# Fitting a minibinder to a charged helical surface

How does a small protein hold on to a surface covered in charges? The site on our target, phosphoribosyl-ATP pyrophosphatase, is helical, with lysines and acidic side chains interspersed around a small nonpolar patch. Water already solvates those charges well, so a binder must offer suitable partners for the ones it covers.

The target sequence: MTHDSLSPVAAPAVHSGDALARLAAVIESRKPANGGDADKSYVARLLHKGPDAFLKKIGEEATEVVMAAKDVDHGADASKLVYEVADLWFHSMIALAHYGLAPADVVAELERREGTSGIEEKALRKSLQRAAEEAQP

The starting binder, 92 residues long: MSVEDIIEAYDSLDSDEAKEEFVEDLIRLIKKFKRRFKRVREFAKRLFEGGGASESDIETVKLLYKMEFANFSFQLSALKRGTYVFDEDDDE

Backbone model:
């Protein structure tokens, strides 16, 4: 059972799943329907204005990630890439929230993909092949 | 988006105040992308002056220009639609 509170005093320092859930809850609280104040919150301002506002940020951060990765290839500190990916994730979470989704939905999809690994895929193909052979009259 | 599309958007506005604001926002957006294209150019300089840019490096620069043109086109369209939001990053 995870905390859904994002109080700084209560936040566990090392649990990445809790951090994403806390950020998702903050973003959710900034929706117009939840009383988010567009004058006081950048997130609320993006959610108030609608998809064009946060979708442009996703496009911009994609270019920053590409440049950061190449800069790391050429000797820049790897933290530069982490910084830009964090910005991309942040704005992607705003988009998820607008469409009624959360980071947990993305994790569930990634876990689904993990369950269809190459070994499991090969085993599945073999099982389907045997079932097809057994069904022949 | 054409220059004609921008002029049409300007002409369709109901007041001198709205027209003035549109021009101011258009100038801000153009200045934003002038800076963003400059950053791509300076990035390319770092890669190429570092001695022996790879084929992948060259293709990455081409990709970045295509991405920035797409970003500009999207944001110009959002400005025309009245859905654009400037923030502090946009003026940096």
């Amino acid at each position: 059972m995870t905390h859904d509170s994002l109080s700084p005093v209560a936040a566990p320092a090392v649990h990445s799943g809790d951090a994403l859930a806390r950020l998702a809850a903050v973003i959710e609280s900034r929706k117009p329907a939840n009383g988010g104040d567009a004058d006081k919150s950048y997130v609320a301002r993006l959610l108030h204005k609608g998809p064009d506002a946060f979708l442009k940020k996703i496009g911009e951060e994609a270019t920053e990630v590409v440049m950061a990765a190449k800069d790391v290839d050429h000797g820049a500190d790897a933290s530069k890439l982490v910084y830009e990916v964090a910005d991309l994730w942040f704005h992607s979470m705003i988009a998820l929230a607008h469409y009624g989704l959360a980071p947990a939905d993305v994790v569930a999809e990634l876990e689904r993909r993990e369950g269809t690994s190459g070994i499991e895929e090969k085993a599945l193909r073999k099982s389907l092949q045997r079932a097809a052979e057994e069904a022949q009259p | 988006m054409s220059v004609e599309d921008i002029i049409e958007a300007y002409d369709s506005l109901d007041s001198d105040e709205a027209k003035e604001e549109f021009v101011e926002d258009l100038i801000r957006l153009i200045k934003k992308f002038k800076r963003r294209f400059k950053r791509v150019r300076e990035f390319a300089k770092r890669l190429f002056e570092g001695g022996g840019a790879s084929e992948s490096d060259i293709e990455t620069v081409k990709l970045l220009y295509k991405m920035e043109f797409a970003n500009f086109s999207f944001q110009l369209s959002a400005l025309k639609r009245g859905t654009y939001v400037f923030d502090e990053d946009d003026d940096e």

The binder meets the site with helix 2, helix 3 and the loop that forms its tail. Every structure and outcome here is a computational prediction, and none is measured. In each round, a script edits the incumbent, the best design so far.

## Round 1

What happens with A78L in helix 3 and V85D in the tail? Predicted affinity decreases sharply. Leucine rests on target D52, as alanine did. Aspartate gains a salt bridge to target K49 but gives up valine's contacts with target R45, A53 and K56. Hydrogen bonds to target T63 and D52 also disappear. These losses may outweigh the new bridge, though neither edit can be blamed alone.

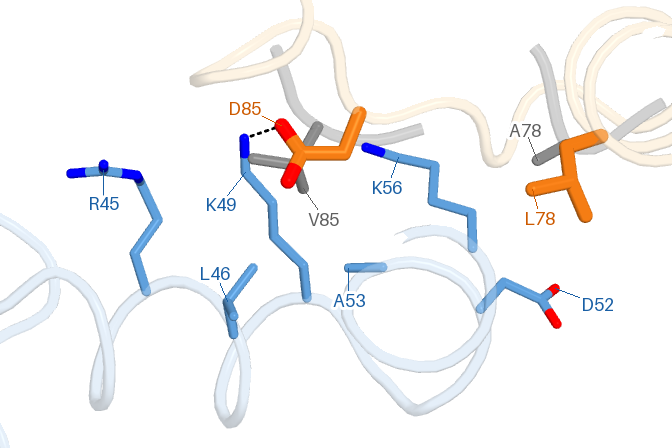
V85D and A78L near target R45, K49 and D52, with old side chains gray, new ones orange and target residues blue. Here and below, any dashes link polar atoms that lie close in one sampled model; only those that persist from model to model count as bonds in the text.

## Round 2

How does T60Y in helix 3 fare alongside T83K and Y84A in the tail? The variant underperforms badly in silico. The new tyrosine reaches target V66 as well as K70, but the edited tail residues lose their hydrogen bonds to target D52 and K56, and binder S56 loses its bond to target K70. The extra packing seems a poor exchange.

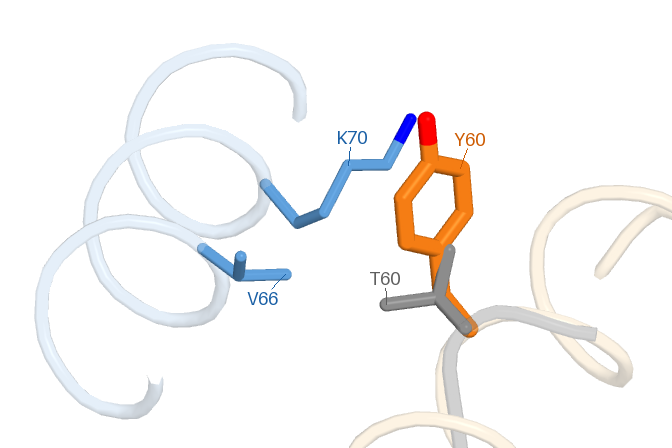
T60Y beside target V66 and K70.

## Round 3

What does the single tail edit D90A do? Predicted affinity decreases. The aspartate forms a salt bridge with target K56 while sitting near the like charge of target E60. Alanine removes both attraction and repulsion, and the result suggests that the attraction matters more.

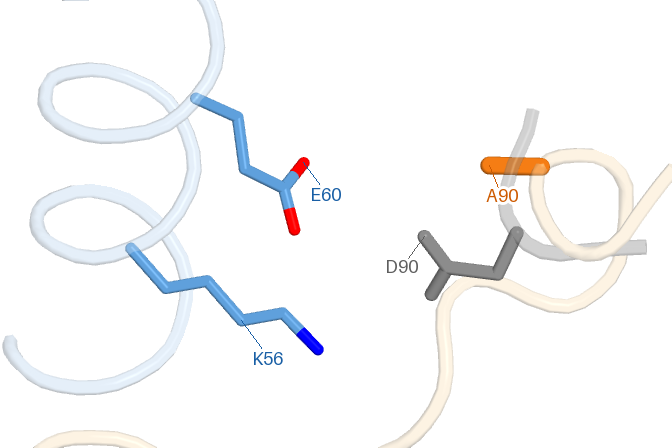
D90A with target K56 and E60.

## Round 4

Suppose we combine R36V in helix 2, S56A in helix 3 and D87M in the tail? The result is inferior by the score. Valine loses arginine's contacts with target E60, T63 and E64, and alanine cannot repeat serine's hydrogen bond to target K70. Methionine lies against target Y42, R45 and L46 but forfeits the salt bridge to target K57. Nonpolar contact apparently does not repay the polar losses.

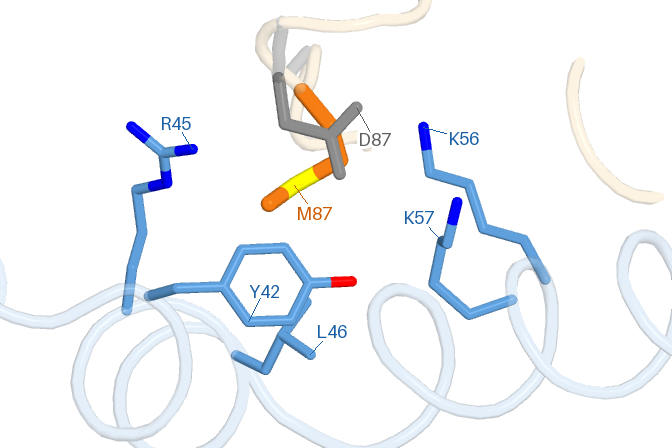
D87M among target Y42, R45, L46 and K57.

## Round 5

What about L47K in helix 2, N71R in helix 3 and D90R in the tail? Predicted affinity decreases steeply. In the incumbent, these positions touch target H74, G59 and K56, respectively. The variant cannot be placed reliably, so its contacts are unknown. Added positive charge near a lysine-rich surface is one possible cause.

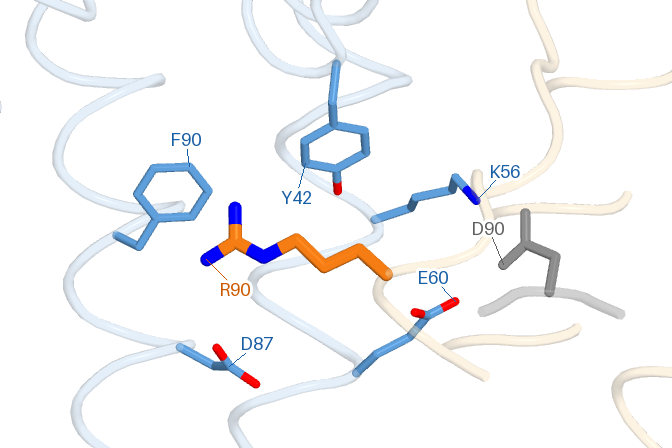
D90R, overlaid on the incumbent's pose, with target Y42, K56 and E60.

## Round 6

Where do F74K in helix 3 and D87E in the tail take us? To a design far inferior by the score. Phenylalanine lies against target D52 and K56, whereas lysine finds no lasting partner. Glutamate pairs with target K49 in place of K57, and binder R36 loses its bridge to target E64. The missing ring, the rearranged charges or both could be responsible.

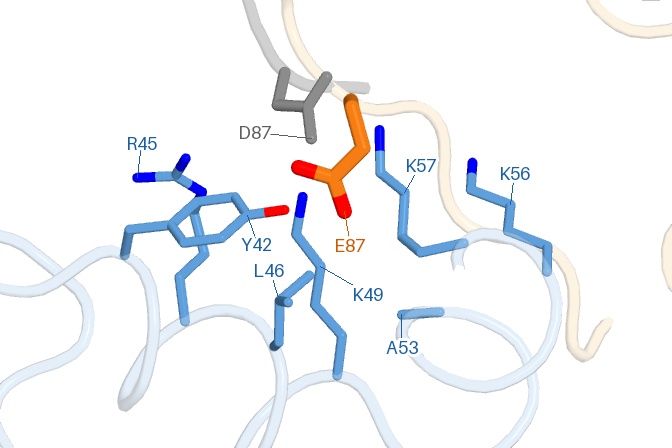
D87E near target Y42, K49, K56 and K57.

## Round 7

How do N71Y in helix 3 and F86T in the tail compare with the incumbent? They underperform by a wide margin in silico. Binder N71 hydrogen-bonds to the backbone of target G59, while binder F86 only grazes target R45. Glycine allows a close approach that may leave no room for tyrosine, but the variant's placement is too uncertain to confirm this.

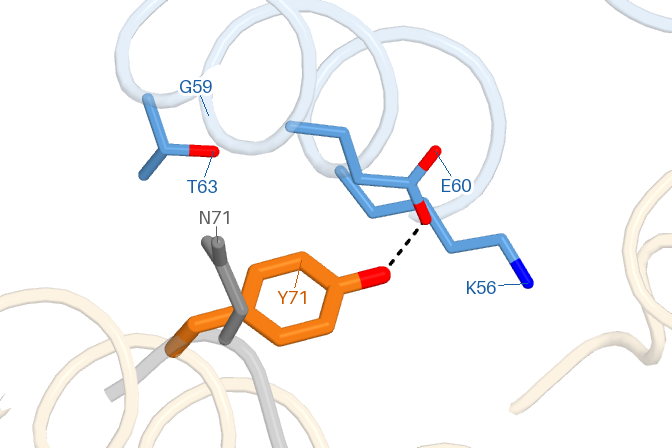
N71Y beside target G59, E60 and T63.

## Round 8

What follows from R39K and R46Q, both in helix 2? Predicted affinity is essentially unchanged, and the incumbent stays. Lysine preserves the salt bridge to target E64 and adds packing against target M67, while glutamine lets go of target D71. That lost bridge may be worth little overall, since the arginine forming it also sits near the positive target K80.

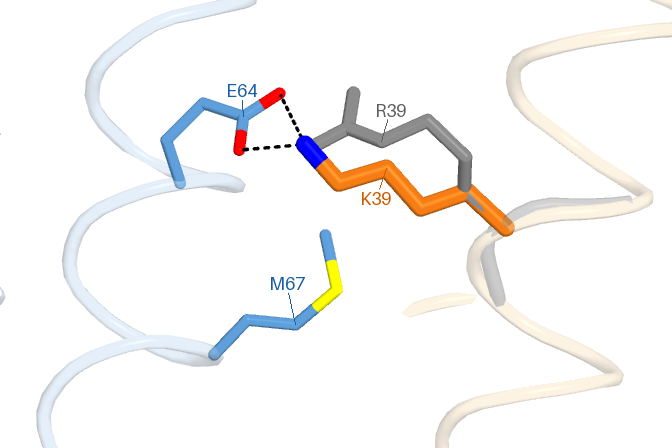
R39K with target E64 and M67.

## Round 9

And if R39N and F43D in helix 2 accompany Q75N in helix 3? Predicted affinity decreases greatly. Binder position 75 keeps its partners, but position 39 loses its bridge to target E64. Where phenylalanine spans target M67, K70 and D71, aspartate touches only M67. A small acid is plausibly a poor substitute for a broad ring, especially near another acid.

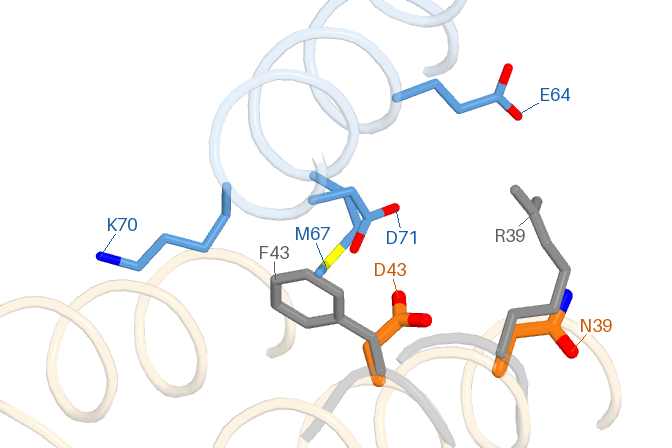
F43D and R39N facing target E64, M67, K70 and D71.

## Round 10

What would you expect of R46K in helix 2 with S56R in helix 3? The pair underperforms in silico. Lysine retains the bridge to target D71, but the new arginine loses serine's hydrogen bond to target K70. Suspicion falls on setting one positive side chain beside another, although binder R36 also loses its bond to target T63.

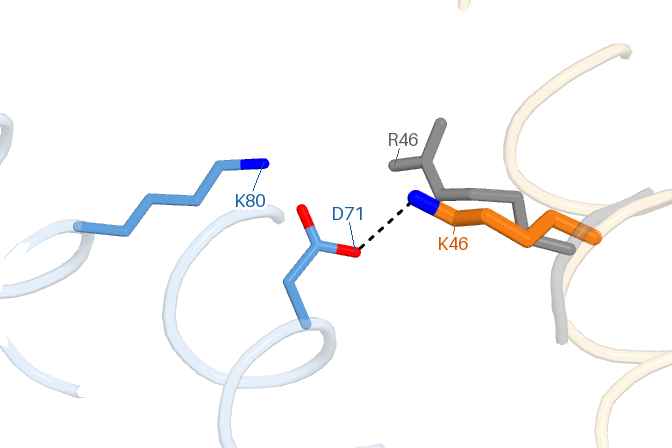
R46K near target D71 and K80.

## Round 11

How does helix 3 respond to L64V, A70G and A78L? Predicted affinity increases, and all three edits enter the new incumbent. Valine keeps the nonpolar contacts with target V66 and M67 but withdraws from target T63, which now hydrogen-bonds to binder N71 instead of binder R36 and E68. The glycine has no lasting target contact, and the new leucine rests on target D52. A smaller residue at position 64 may let the helix settle better, but its contribution is not isolated.

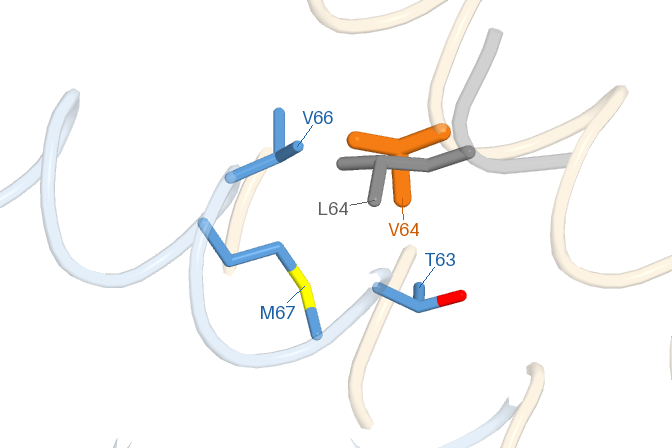
L64V against target T63, V66 and M67.

## Round 12

What does D57N, an acid-to-amide edit in helix 3, change? The variant is far inferior by the score. Aspartate makes a salt bridge to target K70 and a hydrogen bond to target H74, and asparagine holds neither. Nearby, binder F43, L47 and S56 lose contacts too. Because the two side chains are similar in size, the negative charge probably secures this region.

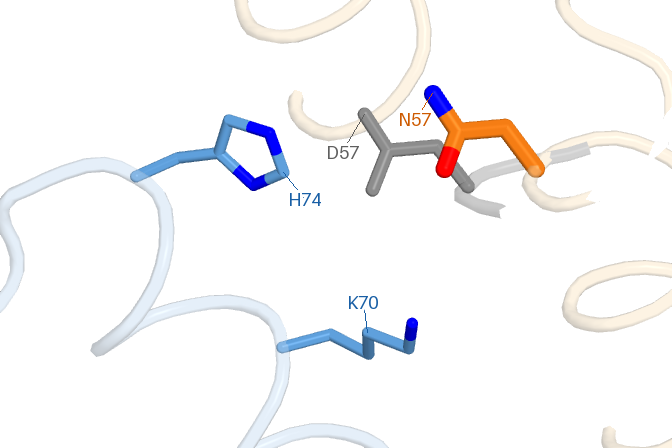
D57N with target K70 and H74.

## Round 13

What difference does one carbon make in V64I, in helix 3? Predicted affinity decreases markedly. Isoleucine keeps the contacts with target V66 and M67 and also reaches target T63, as the original leucine did. A new bridge from binder E88 to target R45 does not rescue it. Together with round 11, this suggests that extra bulk toward target T63 fits poorly.

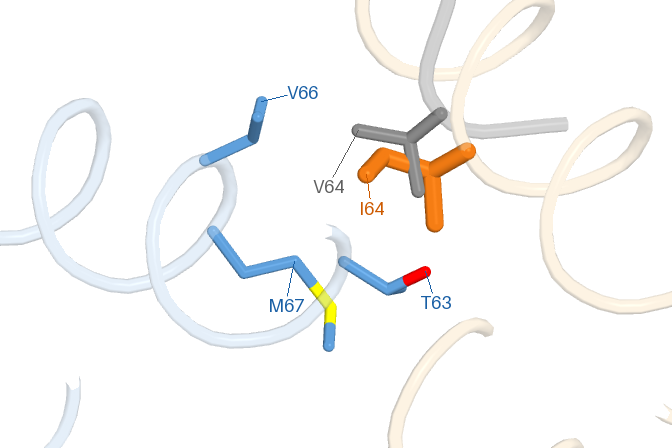
V64I beside target T63, V66 and M67.

## Round 14

What comes of Q75L and R81A, both in helix 3? The design underperforms heavily in silico. Leucine still lies against target K56 but cannot make glutamine's hydrogen bond to target E60. The arginine only brushes target D52 in this incumbent, so glutamine looks the costlier loss. However, the tail also changes, with binder D87 losing its bridge to target K57.

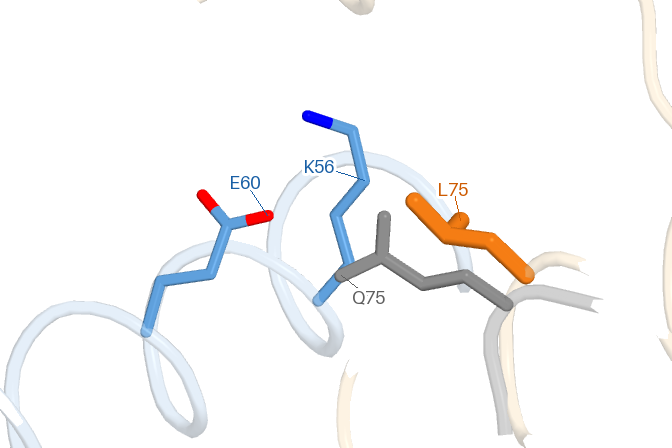
Q75L near target K56 and E60.

## Round 15

How about F33Y in helix 2 with T83S in the tail? This variant is inferior by the score. Tyrosine gains a hydrogen bond to target E60 where phenylalanine had no stable contact, and serine, like threonine, only skims target D52. These contacts do not explain the decline.

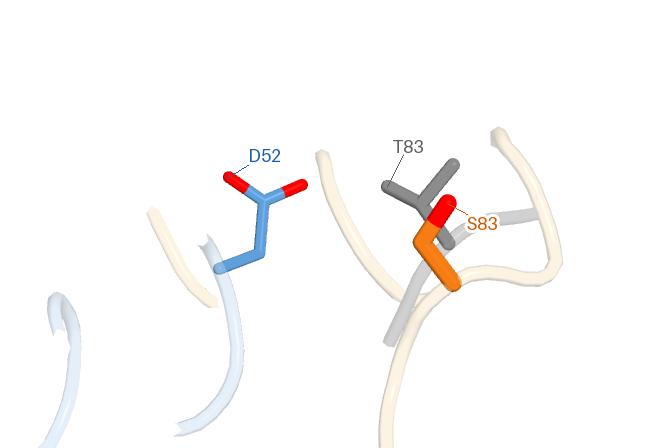
T83S beside target D52.

## Round 16

What if the tail takes Y84L and V85D together? The pair outperforms the incumbent in silico, and both edits are kept. Leucine continues to lean on target K56. Aspartate stays against target K49, adds a salt bridge to target R45 and makes a backbone hydrogen bond to target K56. Binder F86 also gains a backbone hydrogen bond to target R45.

An acid plausibly suits this basic cluster. Yet V85D was part of the large loss in round 1, where the backbone bond to target K56 disappeared, so its value seems to depend on the surrounding sequence.

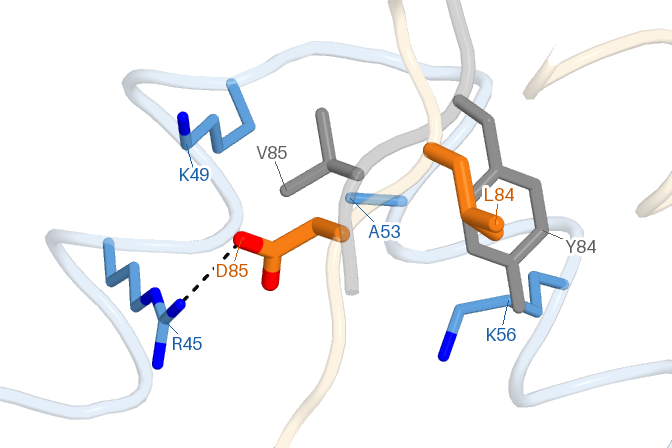
V85D and Y84L among target R45, K49, A53 and K56.

## Round 17

What is the effect of shortening an acid in helix 3 with E59D? The variant is superior by the score and becomes the incumbent. Neither side chain makes a lasting contact with the target, so the interface offers no explanation.

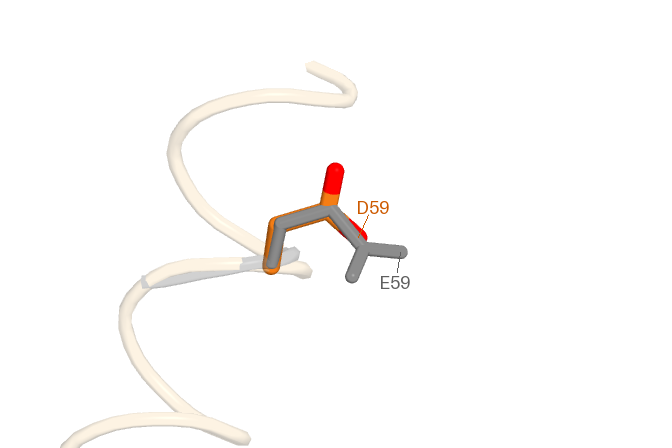
E59D, with no target residue near enough to draw.

## Round 18

How do L47K in helix 2, L78F in helix 3 and D85S in the tail fare? Predicted affinity decreases substantially. Lysine adds a bridge to target D71, and phenylalanine reaches target K56 as well as D52. Serine keeps the backbone hydrogen bond but loses the bridges that aspartate now makes to target R45 and K49. That lost charge is a likely cause, though the other edits may contribute.

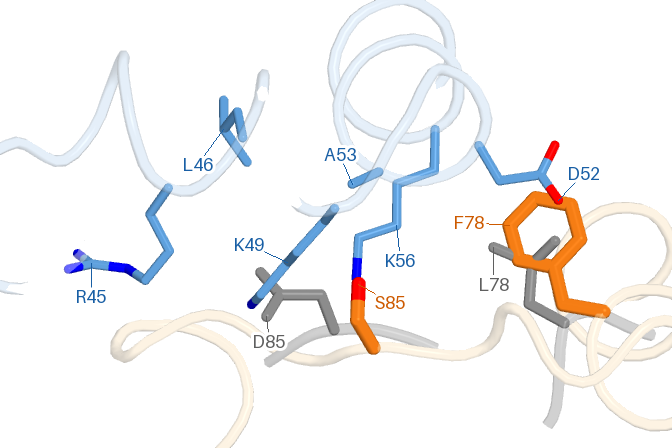
D85S and L78F near target R45, K49, D52 and K56.

## Round 19

What does L47F do on its own in helix 2? It underperforms in silico. Both side chains lie against target K70 and H74, so the partners alone do not account for the result. Perhaps the rigid ring fits there less well than leucine.

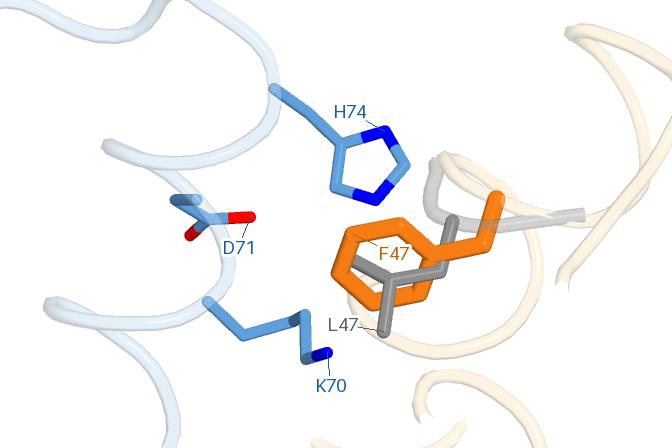
L47F beside target K70, D71 and H74.

## What the target asks of a binder

The best design carries E59D, L64V, A70G, A78L, Y84L and V85D. It is far superior to the start by the score, and its interface is predicted with confidence.

Its sequence: MSVEDIIEAYDSLDSDEAKEEFVEDLIRLIKKFKRRFKRVREFAKRLFEGGGASESDIDTVKLVYKMEFGNFSFQLSLLKRGTLDFDEDDDE

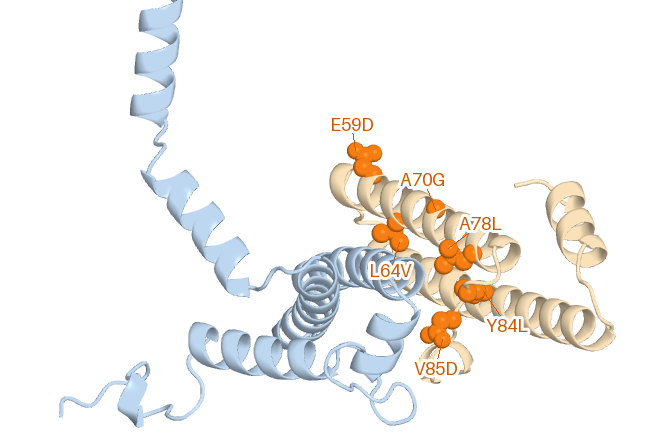
The final complex, with the target pale blue, the binder pale orange and side chains that differ from the start as orange spheres.

At the nonpolar patch, the predictions favor a compact side chain: valine at binder position 64 against target V66 and M67, with the binder's own M67 packing alongside. Nearby, they favor keeping binder F43 and L47, a broad ring and an aliphatic side chain that together cover target M67, K70, D71 and H74.

Around this packing, they favor well-placed charges. Single edits support binder D57 opposite target K70 and H74, and binder D90 opposite target K56. Combined edits suggest keeping binder D85 by target R45 and K49, binder D87 by target K57, and positive side chains at binder positions 36 and 39 facing target E64. They also point to amides at binder positions 71 and 75, bonding to target G59, T63 and E60, and to the ring of binder F74 on target K56.

The predictions disfavor extra bulk at binder position 64, a ring at 47 and neutralizing the acids at 57 or 90. Less certainly, they also disfavor large residues at 71 and trading established polar partners for more nonpolar contact.